Engineer: The target is a DUF934 domain-containing protein from Rhodocyclales: MAPLIDQHGLVRSDPWRCIGSAEELDEACKADNQHLILSVSLWQAYGQRLRERDHSVGVWLGPEDEPEQLAPVLASLPIIAVQFTTFTDGRGYSLGRILRERMGYAGEMRAVGDILRDQIYLLHKCGFSSFALRADQSPEEAVAALKDFSWSPLVGRQTGN

The starting design is a 63-residue minibinder: QRIPMTEKEYRKIRNLIIVARGFKEIEPDYEHIKIMKKTAQRLKEKFGYTDEEVEELKREILQ

In silico complex, binder last:
Amino acid sequence: MAPLIDQHGLVRSDPWRCIGSAEELDEACKADNQHLILSVSLWQAYGQRLRERDHSVGVWLGPEDEPEQLAPVLASLPIIAVQFTTFTDGRGYSLGRILRERMGYAGEMRAVGDILRDQIYLLHKCGFSSFALRADQSPEEAVAALKDFSWSPLVGRQTGN
Amino acid sequence: QRIPMTEKEYRKIRNLIIVARGFKEIEPDYEHIKIMKKTAQRLKEKFGYTDEEVEELKREILQ
């Protein structure tokens, strides 16, 4: 399974499900999943209705999605996931920096998809706070990479900026 | 003369080139220029790359 890392190390229990299609949404609801990260299009179609039913609803951005679309609801989103389609596609770093630094997102920002443990440092510098690595990445080595941060991972290494 | 990079050094350089290209594609401001200048300078000063070799490496990584 893909290792999930945050500021405390390996995450052992993750309630979130990424949902990219109406079929996946139906399956998640039938399974009584209460924590859903919807693609932008699914969030636009179903997000409010799910929140009215007491679901926790986040949004999932691909590299082609514009983060400015989230501005009206940004403060209410508990999680934003940014998808990396290949580890050589760096667009997600820019999206994360826009969300965190320009738009002021304060919640959990998660890098997902084709990412490697050696990319965690730069992802964190761009504002990501959790990292769902490619499944072939060693959890132990990923946690070790996180410990190279000498400062708080949530604020970055520049405490006292 | 070019000095070989260790695997760890190569991965750091590779990731900086990936980040700079991603910034350029999403937000064409000066940030990617600074990242790439620093990376190219490191390759030339520490590892002896020529300008042509820097561009070749970028092409290999960003395919």

How does it sit?

Analyst: Mainly on its first helix, which runs from target Asp118, across Phe87, Tyr93 and Leu122, to a helix bearing Arg91, Arg97 and Arg102. All structures and outcomes here are model predictions, so experiments could disagree.

Engineer: Call the best design so far the parent. Binder Arg11 salt-bridges target Asp118, and Val19 packs against target Tyr93 and Leu122. What happens to predicted affinity with Arg11Ser and Val19Lys?

Analyst: It falls sharply, leaving no reliable pose. Lysine probably suits that hydrophobic patch badly, though serine may contribute.

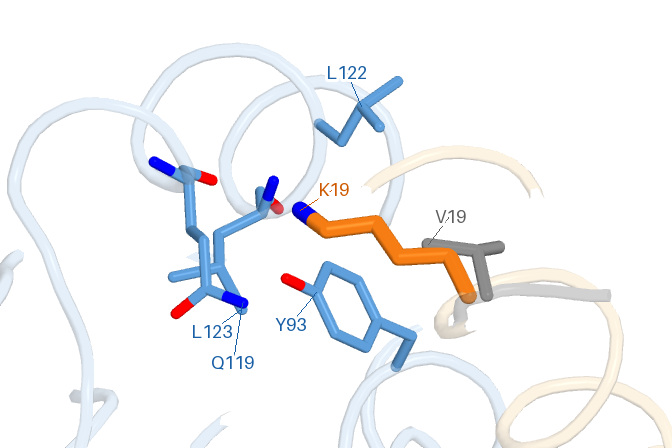
Val19Lys overlaid on the parent's pose near target Tyr93 and Leu122, with the old side chain gray, the new orange and target residues blue. These views use one predicted model apiece and draw its polar contacts as dashes; some don't hold up in repeat predictions, and the text doesn't count them.

Engineer: Next, Asn15Thr and Ile26Trp. Asn15 hydrogen-bonds to target Asp118, backbone included, and Gln119; Ile26 rests on target Arg91, Ser94 and Leu95. Predicted gain, loss or wash?

Analyst: A large loss, with no dependable placement. Threonine may miss the hydrogen bonds, or tryptophan may be too bulky.

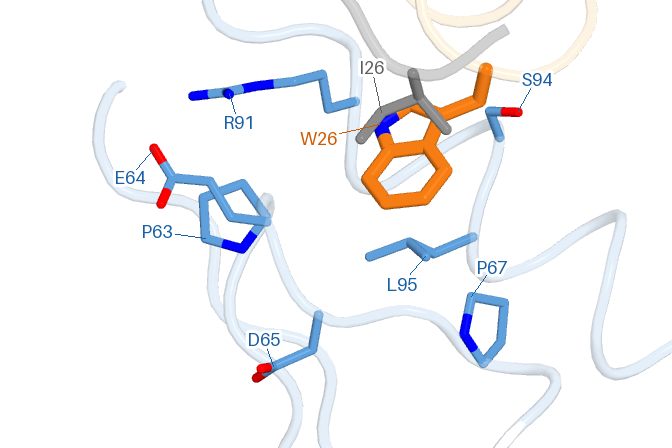
Ile26Trp with target Arg91, Ser94 and Leu95.

Engineer: Leu16Lys replaces a leucine lying against target Leu122. Is the modelled effect enhancing, neutral or detrimental?

Analyst: About neutral, so the parent stays. Lysine only grazes Leu122, suggesting that this contact matters little.

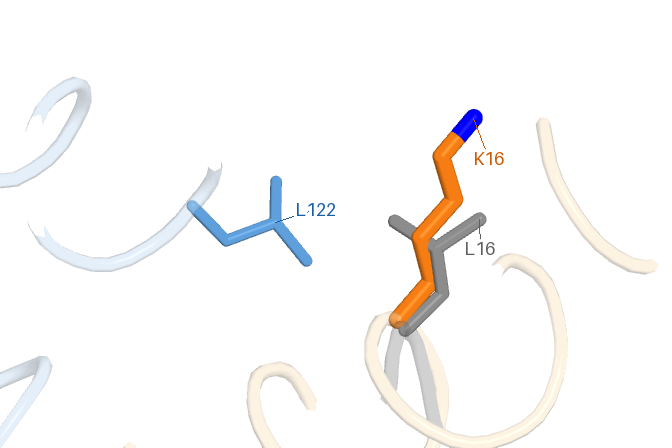
Leu16Lys beside target Leu122.

Engineer: Glu27, in a binder loop, touches target Ile98 and salt-bridges Arg102. What does Glu27Asp do to computed affinity?

Analyst: It rises, making this the parent. Aspartate keeps the bridge but leaves Ile98, and binder Glu31 stops packing against target Arg97. Those contacts don't explain the gain.

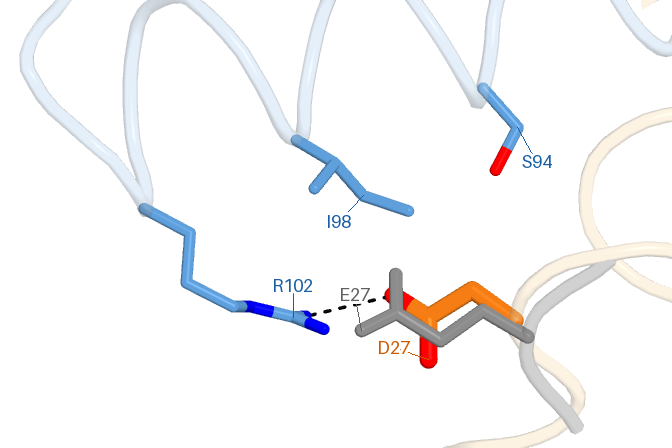
Glu27Asp with target Ser94, Ile98 and Arg102.

Engineer: A quick check on Arg14Lys, where the arginine lies on target Phe87 and pairs with Asp118: gain, loss or wash?

Analyst: A heavy predicted loss, and the pose becomes uncertain. Charge alone seems insufficient: arginine's flat guanidinium can probably serve both ring and carboxylate as lysine cannot.

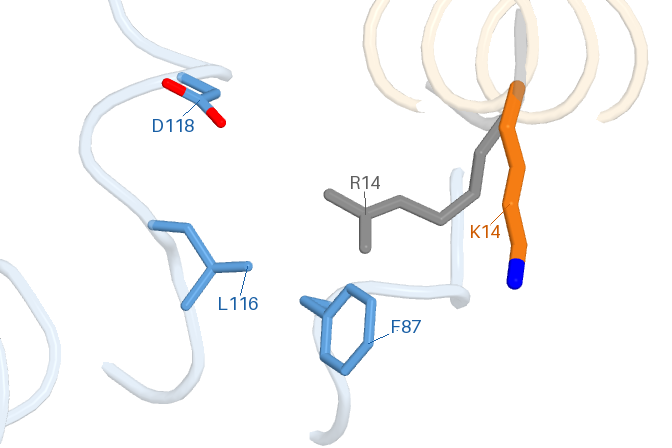
Arg14Lys with target Phe87, Leu116 and Asp118.

Engineer: Ile18 contacts target Phe87 and Thr88, and Val19 contacts target Tyr93 and Leu122. How would you classify Ile18Val with Val19Leu?

Analyst: Detrimental to predicted affinity. Leu19 keeps both partners, but Val18 trades Phe87 for Asp89. Binder Asn15 loses its bond to target Gln119, and binder Arg11 nears target Arg117, a like charge. The resized side chains may seat the helix less well.

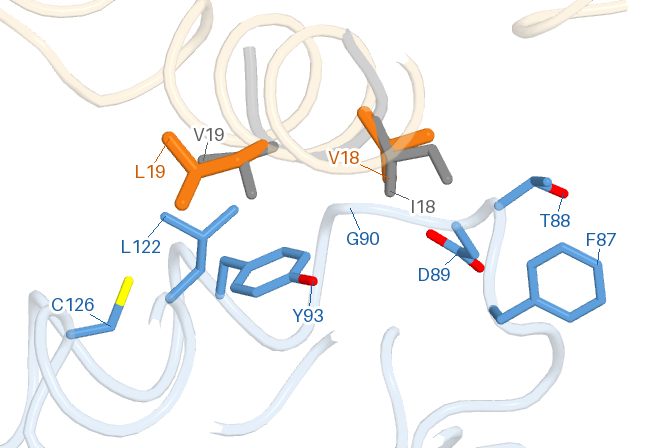
Ile18Val and Val19Leu with target Phe87, Thr88, Tyr93 and Leu122.

Engineer: How does expected affinity respond to Arg11His and Ile18Gln, replacing the partners of target Asp118 and of Phe87 and Thr88?

Analyst: It drops steeply, with no trustworthy pose. A polar amide may be unwelcome beside Phe87, but histidine's share is unknown.

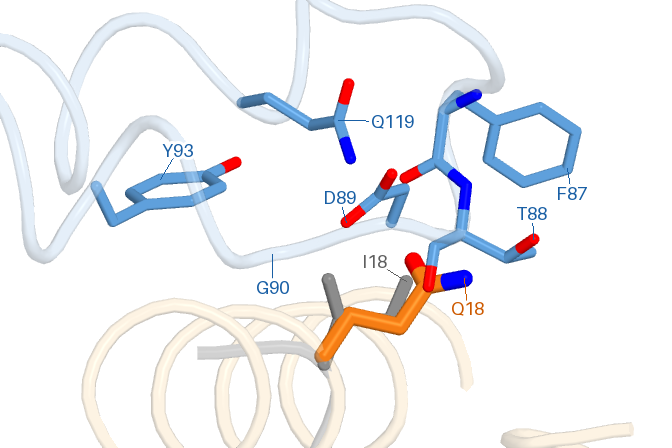
Ile18Gln overlaid on the parent's pose near target Phe87 and Thr88.

Engineer: Asn15 bonds to target Asp118 and Gln119, and Ile26 now touches target Arg91 and Ser94. Asn15Arg with Ile26Arg: gain, loss or wash?

Analyst: A large predicted loss, without a settled pose. Arginine may be too long at 15, or repelled by target Arg91 at 26.

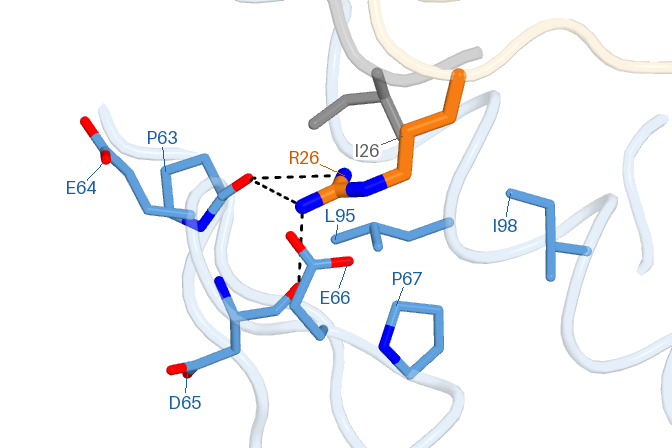
Ile26Arg with target Pro63, Leu95 and Ile98.

Engineer: Classify Asn15Gln with Phe23Val. The first alters that same hydrogen-bonding residue; the second replaces a ring against target Tyr93, Ser94, Arg97 and Cys126.

Analyst: Strongly detrimental in the model, which cannot place the binder reliably. Glutamine may overshoot its partners, and valine covers less surface.

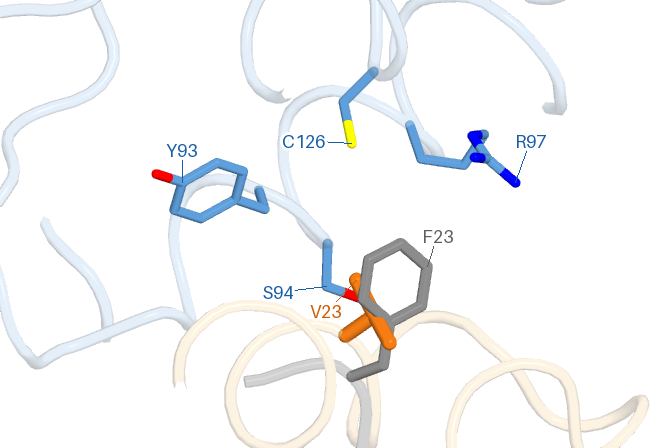
Phe23Val overlaid on the parent's pose near target Tyr93, Ser94, Arg97 and Cys126.

Engineer: What if Asn15Gln comes with Glu25Lys instead? Glu25 salt-bridges target Arg91 and lies near Asp89, another acid.

Analyst: Predicted affinity plunges, and the pose is again unresolved. Lysine could repel Arg91. Every Asn15 replacement so far accompanies a collapse, which implicates that position, though none comes alone.

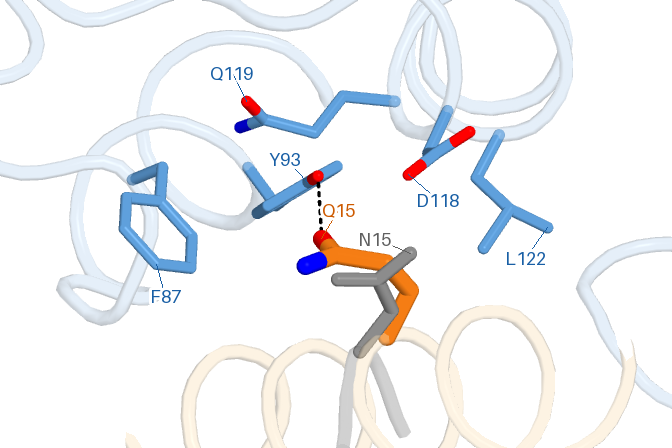
Asn15Gln with target Asp118 and Gln119.

Engineer: Phe23Leu changes the ring against target Tyr93, Ser94, Arg97 and Cys126; Glu31Asp shortens a second-helix acid paired with Arg97. Gain, loss or wash?

Analyst: A computed loss. Asp31 keeps the bridge, but Leu23 reaches only Tyr93. Binder Asn15 also releases target Gln119, and binder Glu25 stops packing on target Arg91 and moves from Asp89. Thinner packing plausibly contributes.

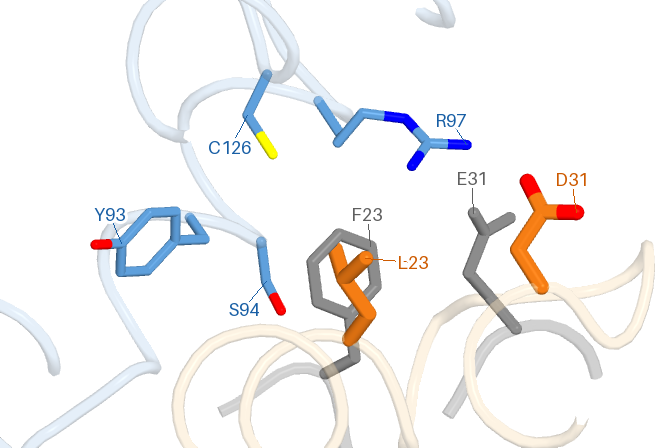
Phe23Leu and Glu31Asp with target Tyr93, Ser94, Arg97 and Cys126.

Engineer: Take that same ring, plus the isoleucine on target Phe87 and Thr88. Is Ile18Val with Phe23Arg enhancing, neutral or detrimental?

Analyst: Detrimental, as predicted here. Val18 retains only Thr88, and Arg23 gives up the packing while approaching target Arg97. Binder Asn15 and Val19 lose target Gln119 and Leu122 respectively, and binder Arg11 nears target Arg117. Repulsion and looser packing are likely causes.

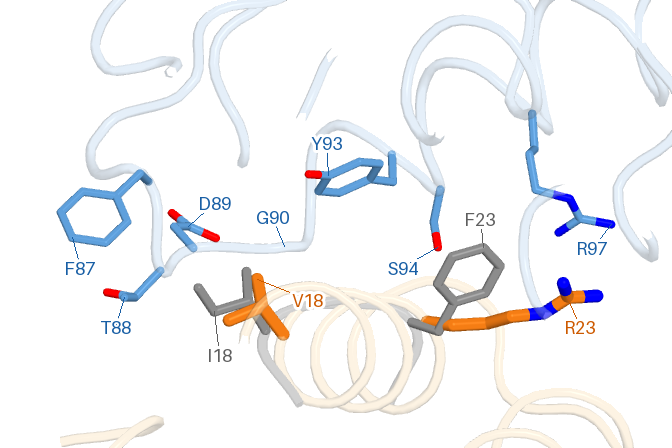
Ile18Val and Phe23Arg with target Phe87, Thr88 and Arg97.

Engineer: Arg11 packs on and salt-bridges target Asp118, while binder Lys38 has no lasting target contact. What follows from Arg11Leu and Lys38Ala?

Analyst: Predicted affinity rises, and both enter the parent. Leu11 still packs on Asp118, and Ala38 makes no regular contact. That bridge appears dispensable, but the reason for the gain, and which substitution supplies it, is unclear.

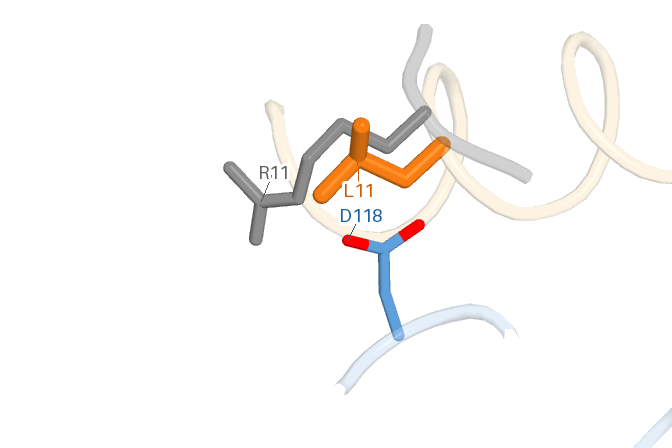
Arg11Leu beside target Asp118.

Engineer: Arg14Leu replaces the partner of target Phe87 and Asp118; Tyr30Phe alters a loop residue without a consistent target contact. Gain, loss or wash?

Analyst: A severe modelled loss, with no credible pose. Leucine cannot form the bridge, and the lysine result also points to position 14, although the missing hydroxyl could matter.

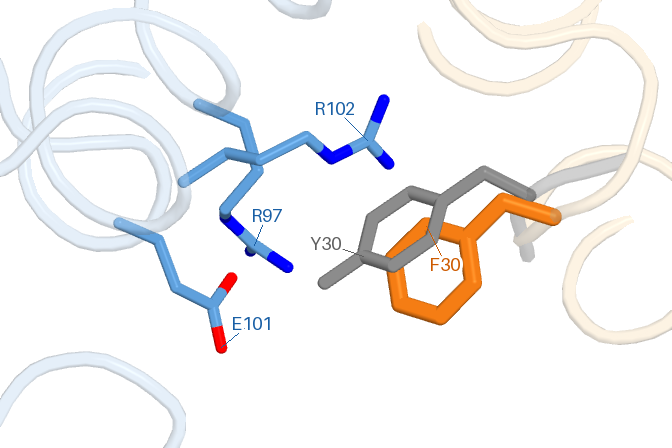
Tyr30Phe overlaid on the parent's pose near target Arg97, Glu101 and Arg102.

Engineer: Classify Phe23His with Glu25Asp. Phe23 still meets target Tyr93, Ser94, Arg97 and Cys126; Glu25 bridges target Arg91 near Asp89.

Analyst: Enhancing in the prediction, so this becomes the parent. His23 packs on Ser94 and Arg97 and hydrogen-bonds to Ser94. Asp25 rests on Arg91, without the bridge or the closeness to Asp89. Either the new bond or the eased repulsion could help.

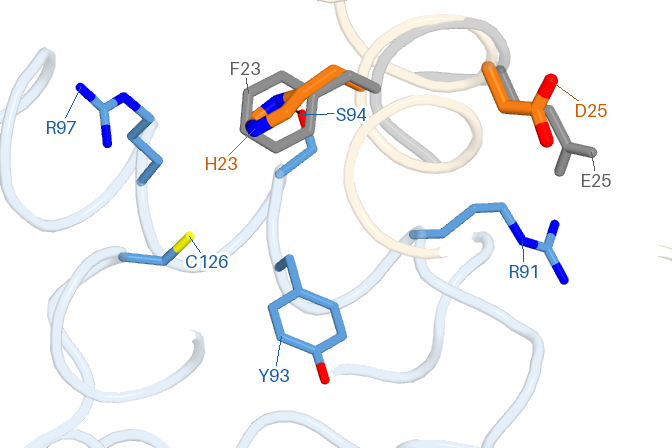
Phe23His and Glu25Asp with target Arg91, Ser94 and Arg97.

Engineer: Glu31 now lacks a stable target contact, and Leu62, in the third helix, just brushes target Thr88. What do Glu31Asp and Leu62Ala do to expected affinity?

Analyst: It falls a long way. Neither new residue holds a contact, the binder shifts, and its Ile26 leaves target Leu95. Both substitutions might disturb the binder's own fold; the contacts alone explain little.

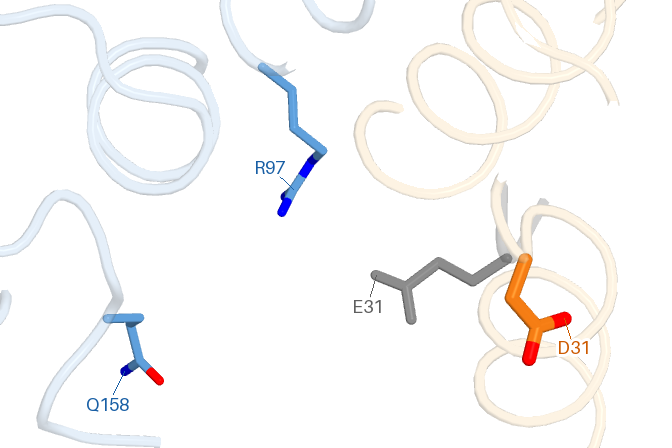
Glu31Asp with target Arg97 and Gln158.

Engineer: Val19 sits against target Tyr93 and Leu122, and binder Lys34 has no persistent target contact. Val19His with Lys34Leu: gain, loss or wash?

Analyst: A large predicted loss, with the placement in doubt. Histidine is probably too big and polar there, consistent with the lysine and leucine variants, though each has a companion substitution.

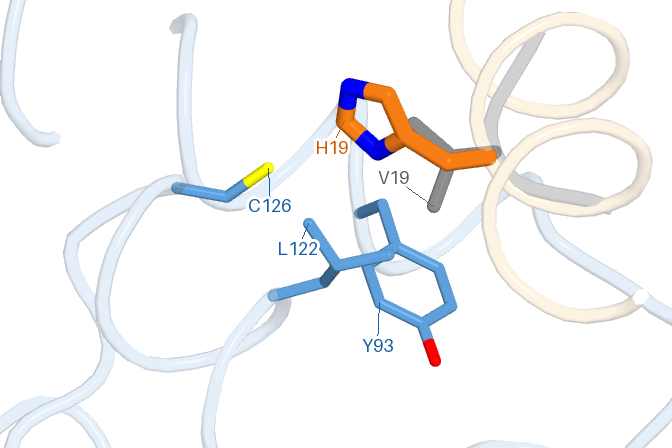
Val19His overlaid on the parent's pose near target Tyr93, Leu122 and Cys126.

Engineer: Which design comes out best?

Analyst: The one carrying Arg11Leu, Phe23His, Glu25Asp, Glu27Asp and Lys38Ala: QRIPMTEKEYLKIRNLIIVARGHKDIDPDYEHIKIMKATAQRLKEKFGYTDEEVEELKREILQ

It is predicted to bind far better than the start, with a confidently modelled interface. There, binder Lys8 salt-bridges target Asp148, binder Tyr30 packs on and hydrogen-bonds to target Arg97, and binder Asp27 touches target Ile98.

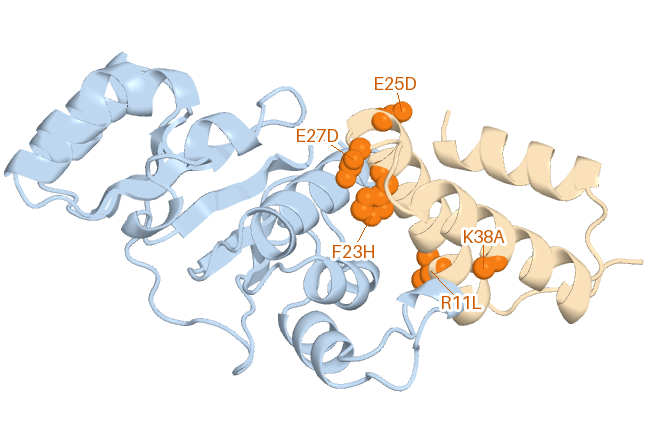
The final complex, target pale blue and binder pale orange, with side chains that differ from the start as orange spheres.

Engineer: So what does this target want from a binder?

Analyst: The predictions favor arginine at 14 for target Phe87 and Asp118, and asparagine at 15 for Asp118 and Gln119. They favor branched hydrophobic residues along the helix: Ile18 on target Thr88, Val19 on Tyr93 and Leu122, and Ile26 on Leu95. Facing the target's arginine-rich helix, they prefer a hydrogen-bonding ring at 23 and short acids at 25 and 27. Position 11 accepts leucine, and 16 tolerates lysine.

They argue against lysine at 14, replacing Asn15, polar or bulky residues at 18, 19 and 26, and positive charge near target Arg91 or Arg97. Apart from Arg14Lys, those warnings rest on paired substitutions, so blame for any one position is an inference.